Designing an antibody against 4a-hydroxytetrahydrobiopterin dehydratase

The site on this bacterial 4a-hydroxytetrahydrobiopterin dehydratase posed a problem of mixed chemistry. Its helices presented aromatic and aliphatic side chains among charged ones, so a binder had to cover nonpolar surface without stranding charges away from water.

Target sequence: MSKTIHCVGCEGGIEALPESEIQARIAQYPDWRYDAGKRRLTKTIEFKGFLKTMSFVNAVAWMANREMHHPDLEVSFNRCIVHFQTHAVDGVTENDFICVEKVEALLD

Starting antibody Fv: VH: EVKLEESGGGLVQPGRSMKLSCVASGFLLFPRKMNWVRQSPEKGLEWIAQIGPDFLNGETYYSDSVKGRFTISRDDSKSSVYLQMKNLRSEDMGIYYCTWRYSGLANWGQGTSVTVSS VL: DVVMTQTPLSLPVSLGDQASISCRSSQSLVAKNGKTYLHWYLQKPGQSPKLLIHRVSKRASGVPDRFSGSGSGTDFTLKISRVEAEDLGVYFCSQRLKGRHTFGGGTKLELK

All structures here were predicted, and every binding outcome was computed from them rather than measured. Numbering is sequential along each chain. Antibody residues are marked heavy or light, and all others belong to the target. Each design was made from the best one so far, called the template.

Design 1 carried heavy R101I, in CDR-H3. The arginine had held Asp108 through a salt bridge and a hydrogen bond to its backbone. Predicted affinity was lower. Isoleucine made no lasting contact, and heavy Lys33 lost hydrogen bonds to the backbone of Ala105 and Leu106, suggesting a looser hold on the target's C-terminus.

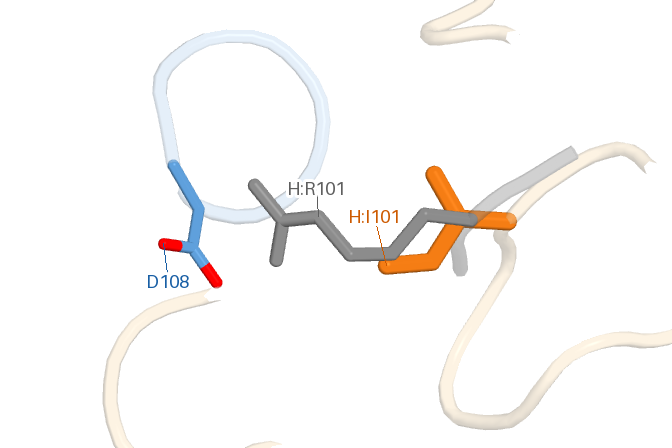
Heavy R101I beside Asp108, with the old side chain gray, the new one orange and target residues blue. Each close-up shows one of several predicted models, with close polar atoms joined by dashes; the text follows the consensus of the predictions, so the two can differ.

Design 2 introduced heavy F55V in CDR-H2, where phenylalanine had rested among Phe47, Ser55, Phe56, Ala59 and Leu106. The mutation was predicted to be very harmful. No reliable pose emerged, but valine was probably too small to fill this mostly hydrophobic pocket.

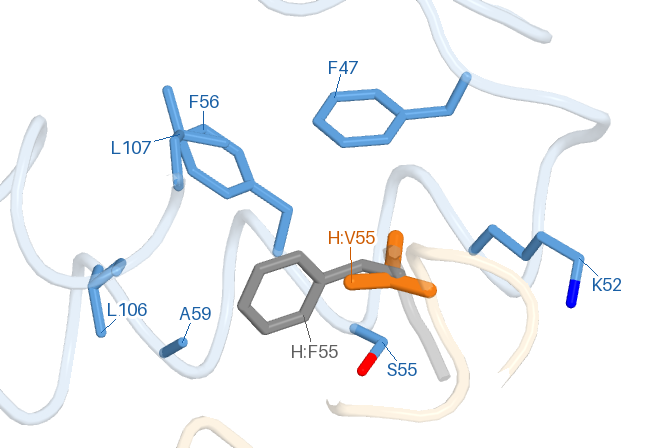
Heavy F55V laid onto the earlier pose, near Phe47, Phe56, Ala59 and Leu106.

Design 3 combined heavy N57R with light R96L. The asparagine had touched Lys48, and the light-chain arginine had paired with Asp108. The predicted effect was strongly negative, and the antibody could not be placed with confidence. A positive charge beside a lysine, the removal of a salt bridge, or both may have been responsible.

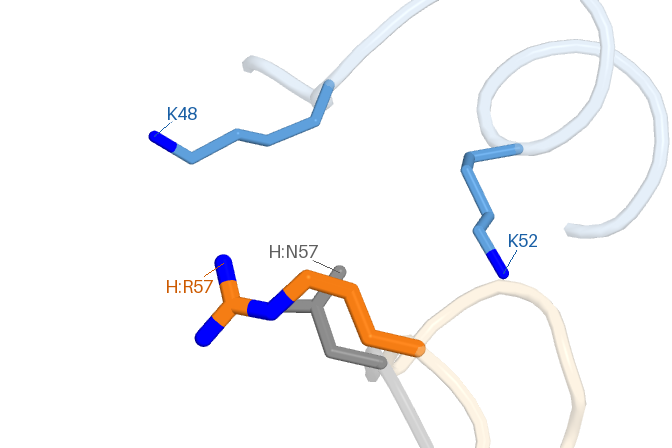
Heavy N57R with Lys48 and Lys52.

Design 4 made heavy S103D and L105E, at CDR-H3 positions that had no consistent target contact. Predicted affinity was higher, and this became the template. Heavy Asp103 formed a salt bridge with Lys102, and heavy Glu105 another with Arg66. Heavy Tyr102 gained contacts with Trp62, Leu106 and the Lys102 backbone, while heavy Lys33 and heavy Arg101 lost hydrogen bonds near the target's C-terminus. Complementary charges probably settled the loop against the helices, though neither mutation was tested alone.

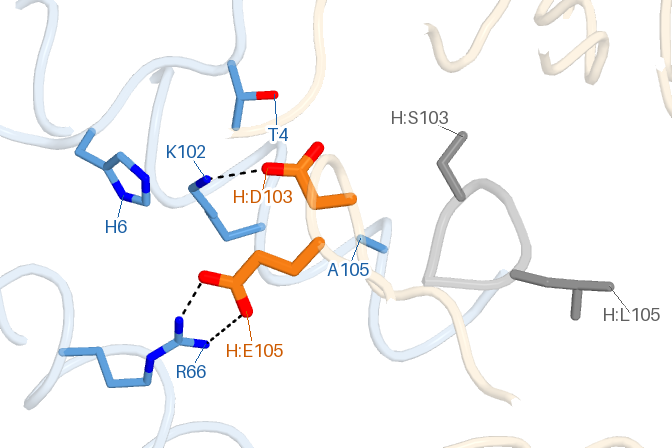
Heavy S103D and L105E near Arg66 and Lys102, with the old binder laid onto the new pose.

Design 5 paired heavy F55L, in the hydrophobic pocket, with heavy L56Y, whose leucine had touched Leu107. Together they were expected to reduce affinity. Heavy Leu55 reached only Ser55, heavy Tyr56 lay against Leu51, and CDR-H1 lost some packing on Trp62. The loop seemed to have slipped from the pocket.

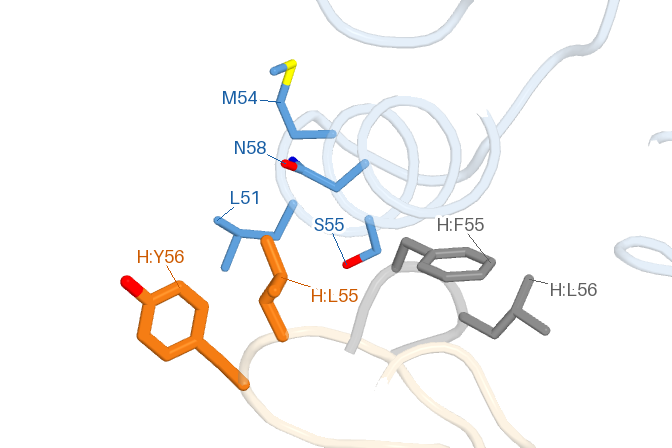
Heavy F55L and L56Y near Leu51 and Ser55, with the old binder laid onto the new pose.

Design 6 tested heavy N57L, replacing an asparagine that lay against Lys48 and Lys52. Predicted affinity was much lower. Leucine touched the same lysines, so the contacts did not explain the drop. A polar amide may simply suit these charged neighbors better.

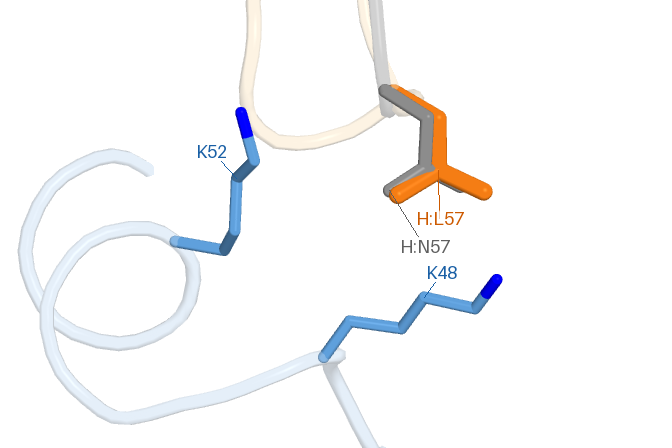
Heavy N57L with Lys48 and Lys52.

Design 7 carried heavy L56I and D103H, where leucine had touched Leu107 and aspartate had paired with Lys102. The combination was predicted to be very harmful. Isoleucine lost its contact, histidine met Lys102 without a salt bridge, and light-chain hydrogen bonds to Ser2 and Thr4 disappeared. Lost charge pairing and altered packing could both have contributed.

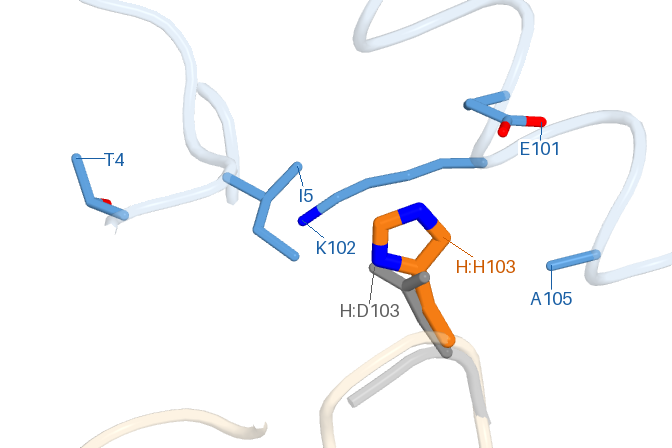
Heavy D103H near Thr4, Glu101 and Lys102.

Design 8 joined heavy D54L to heavy L56I, changing the partners of Lys52 (a salt bridge) and Leu107 (packing). The predicted effect was negative. Heavy Leu54 settled against Leu51, Lys52 and Ser55, but heavy Ile56 only grazed Leu107. Isoleucine's branch near the backbone may have fitted poorly again, although its cost could not be separated from that of the lost salt bridge.

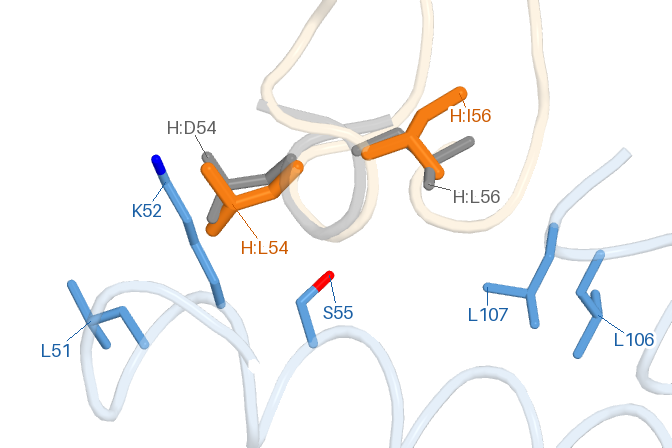
Heavy D54L and L56I with Leu51, Lys52, Ser55 and Leu107.

Design 9 made light R59L in CDR-L2. The arginine had touched Lys3, and its backbone had hydrogen-bonded to Ser2 and Thr4. The mutation was predicted to be harmless but offered no clear gain, so it was not kept. The Lys3 contact vanished while the backbone bonds survived, which probably explains why the side chain mattered little.

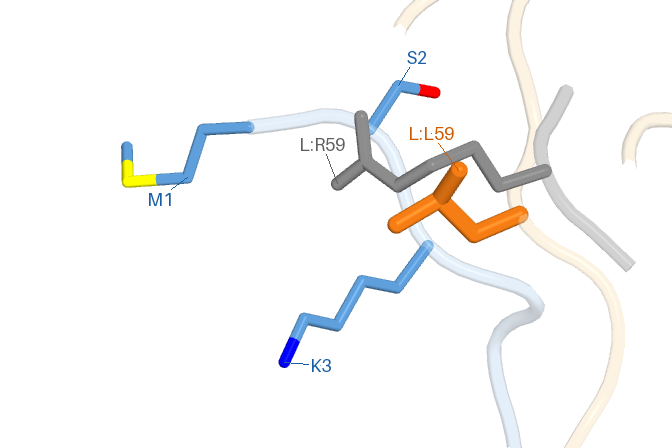
Light R59L beside Met1, Ser2 and Lys3.

Design 10 combined heavy Y102H and light N33K. The tyrosine had contacted Trp62, Ala105 and Leu106 and hydrogen-bonded to the Lys102 backbone, whereas the asparagine had only brushed Asp108. Predicted affinity was lower. Histidine lost both Trp62 and the hydrogen bond. Light Lys33 gained salt bridges to Asp31 and Glu104, which apparently did not make up for the smaller ring.

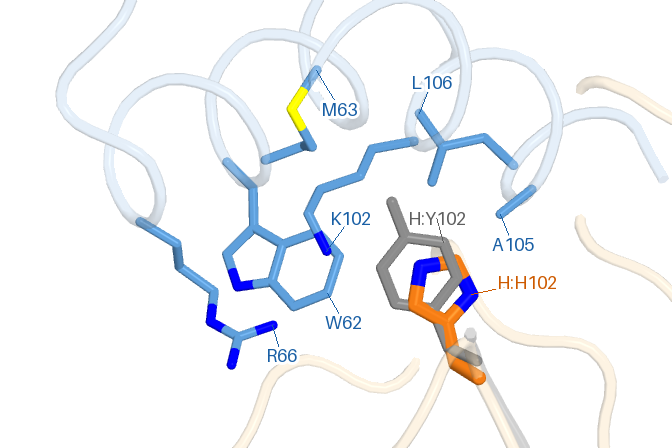
Heavy Y102H among Trp62, Lys102, Ala105 and Leu106.

Design 11 carried heavy R32D and Y102R. Both original residues had touched Trp62, and the arginine had also sat near the like-charged Arg66. The pair was expected to reduce affinity sharply, and it gave no dependable pose. Putting a charge in the tyrosine's largely nonpolar place plausibly outweighed any relief from repulsion.

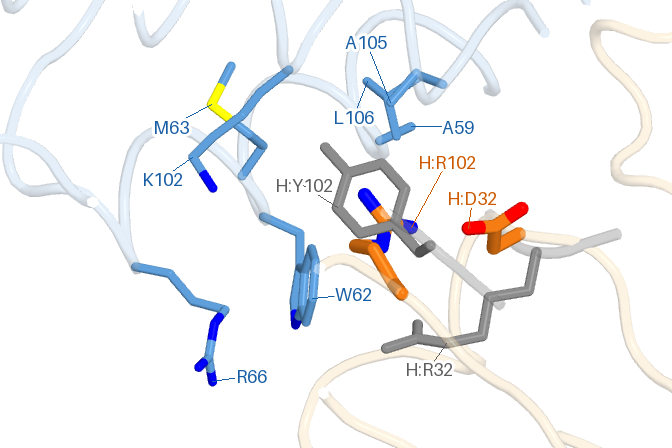
Heavy Y102R and R32D near Trp62, Arg66 and Leu106.

Design 12 introduced heavy L28P in CDR-H1, where leucine had leaned on Trp62. This was predicted to be helpful and was carried into the template. Proline still touched Trp62, while heavy Pro31 no longer did. The contacts offered no clear explanation, though proline may have stiffened the loop in a useful shape.

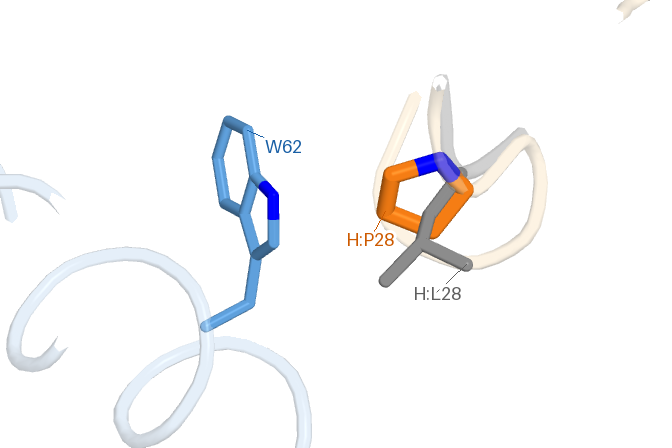
Heavy L28P beside Trp62.

Design 13 made heavy N57D, beside Lys48, and heavy Y102F, at the tyrosine bonded to the Lys102 backbone. The predicted effect was negative. Phenylalanine kept the ring packing but not the hydrogen bond, and heavy Asp57 took over the Lys52 salt bridge from heavy Asp54. The design thus seemed to give up a useful hydroxyl for no net gain in charge pairing.

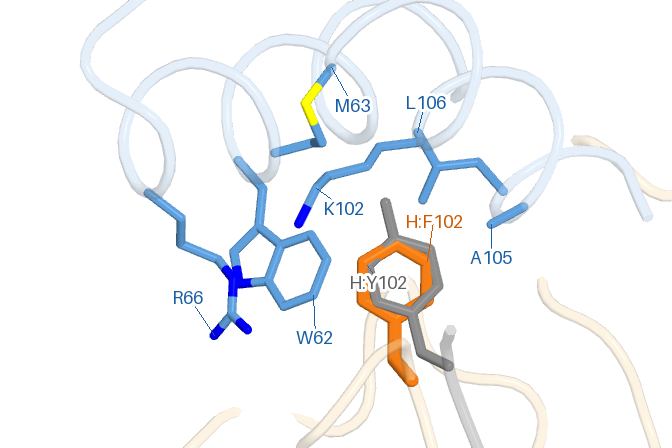
Heavy Y102F with Trp62, Lys102, Ala105 and Leu106.

Design 14 paired heavy D54Q with heavy Y102D, removing the acid that bound Lys52 and the ring that met Trp62, Ala105 and Leu106. Predicted affinity was far lower. Glutamine touched Ser55, and heavy Asp102 paired with Arg66, but heavy Asp103 lost its bridge to Lys102. The new ion pair was probably a poor substitute for aromatic packing.

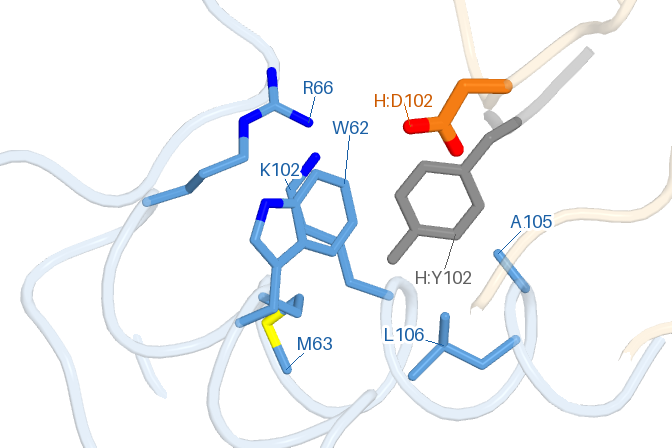
Heavy Y102D near Trp62, Arg66 and Lys102.

Design 15 carried heavy F55W, in the pocket, and light H54S, at a framework histidine hydrogen-bonded to Thr4. These were predicted to be very harmful. Tryptophan kept most pocket contacts, but neither it nor heavy Leu56 reached Leu107. Serine lost Thr4, and light Arg55 lost its salt bridge to Glu101. An oversized ring, a weakened light-chain hold, or both could account for this.

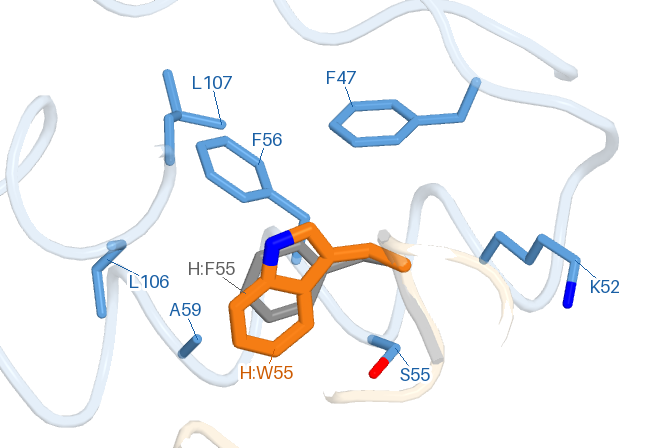
Heavy F55W among Phe47, Phe56, Leu106 and Leu107.

Design 16 combined the reversion heavy P28L, beside Trp62, with heavy D54L, at the Lys52 salt bridge. It was expected to reduce affinity. Heavy Leu28 touched Trp62, and heavy Leu54 again covered Leu51, Lys52 and Ser55. Since proline alone had been favorable, its removal probably explained at least part of the loss.

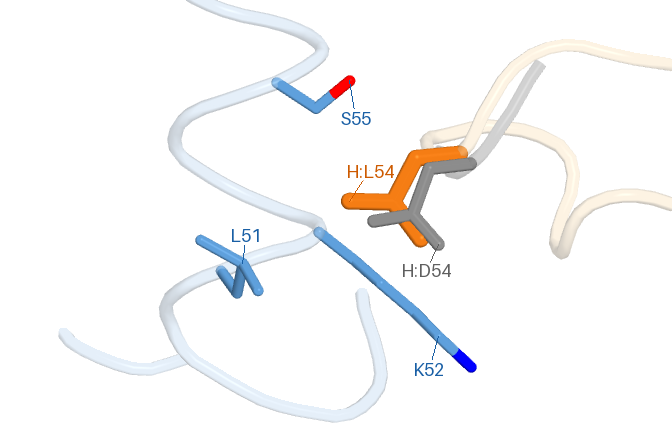
Heavy D54L with Leu51, Lys52 and Ser55.

Design 17 combined heavy R32L, at another neighbor of Trp62, with heavy D54L, again replacing the partner of Lys52. The predicted effect was positive, and both were kept. Heavy Leu54 lay against Leu51, Lys52 and Ser55. Heavy Leu32 hardly reached Trp62, but heavy Phe27 and heavy Pro31 now met that ring, and the phenylalanine also touched Arg66. Removing the arginine may have let CDR-H1 close in, though the gain belonged to the pair.

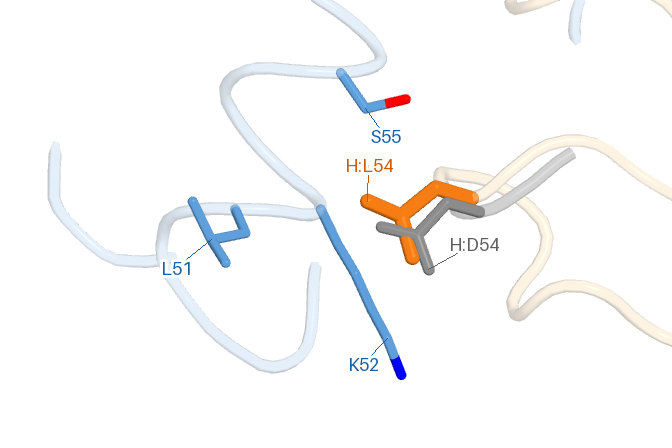
Heavy D54L with Leu51, Lys52 and Ser55.

Design 17 was the best overall, carrying heavy L28P, R32L, D54L, S103D and L105E. Its interface was modelled with confidence, and its predicted affinity was much higher than at the start.

Final sequence: VH: EVKLEESGGGLVQPGRSMKLSCVASGFPLFPLKMNWVRQSPEKGLEWIAQIGPLFLNGETYYSDSVKGRFTISRDDSKSSVYLQMKNLRSEDMGIYYCTWRYDGEANWGQGTSVTVSS VL: DVVMTQTPLSLPVSLGDQASISCRSSQSLVAKNGKTYLHWYLQKPGQSPKLLIHRVSKRASGVPDRFSGSGSGTDFTLKISRVEAEDLGVYFCSQRLKGRHTFGGGTKLELK

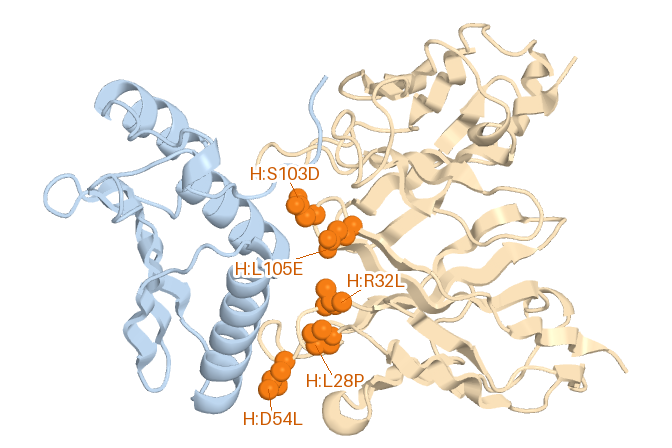
The final complex, with the target pale blue, the antibody pale orange and side chains that differ from the start as orange spheres.

Against this target, the predictions favored an aromatic core bordered by matched charges. Heavy position 55 preferred phenylalanine in the pocket around Phe47, Phe56 and Leu106. Heavy position 102 did best with tyrosine, which both packed against Trp62 and hydrogen-bonded to the Lys102 backbone, although it was never changed alone. Acids at heavy 103 and 105 were favored together, facing Lys102 and Arg66.

Around that core, the models favored proline at heavy 28, leucine at heavy 56 against Leu107, and asparagine at heavy 57 near Lys52. Leucines at heavy 32 and 54 helped as a pair, while the light chain held the target's N-terminus largely through backbone hydrogen bonds. The predictions argued against resizing the core aromatics or replacing them with charges, against leucine at heavy 57, and against buying a new salt bridge at the cost of established aromatic packing.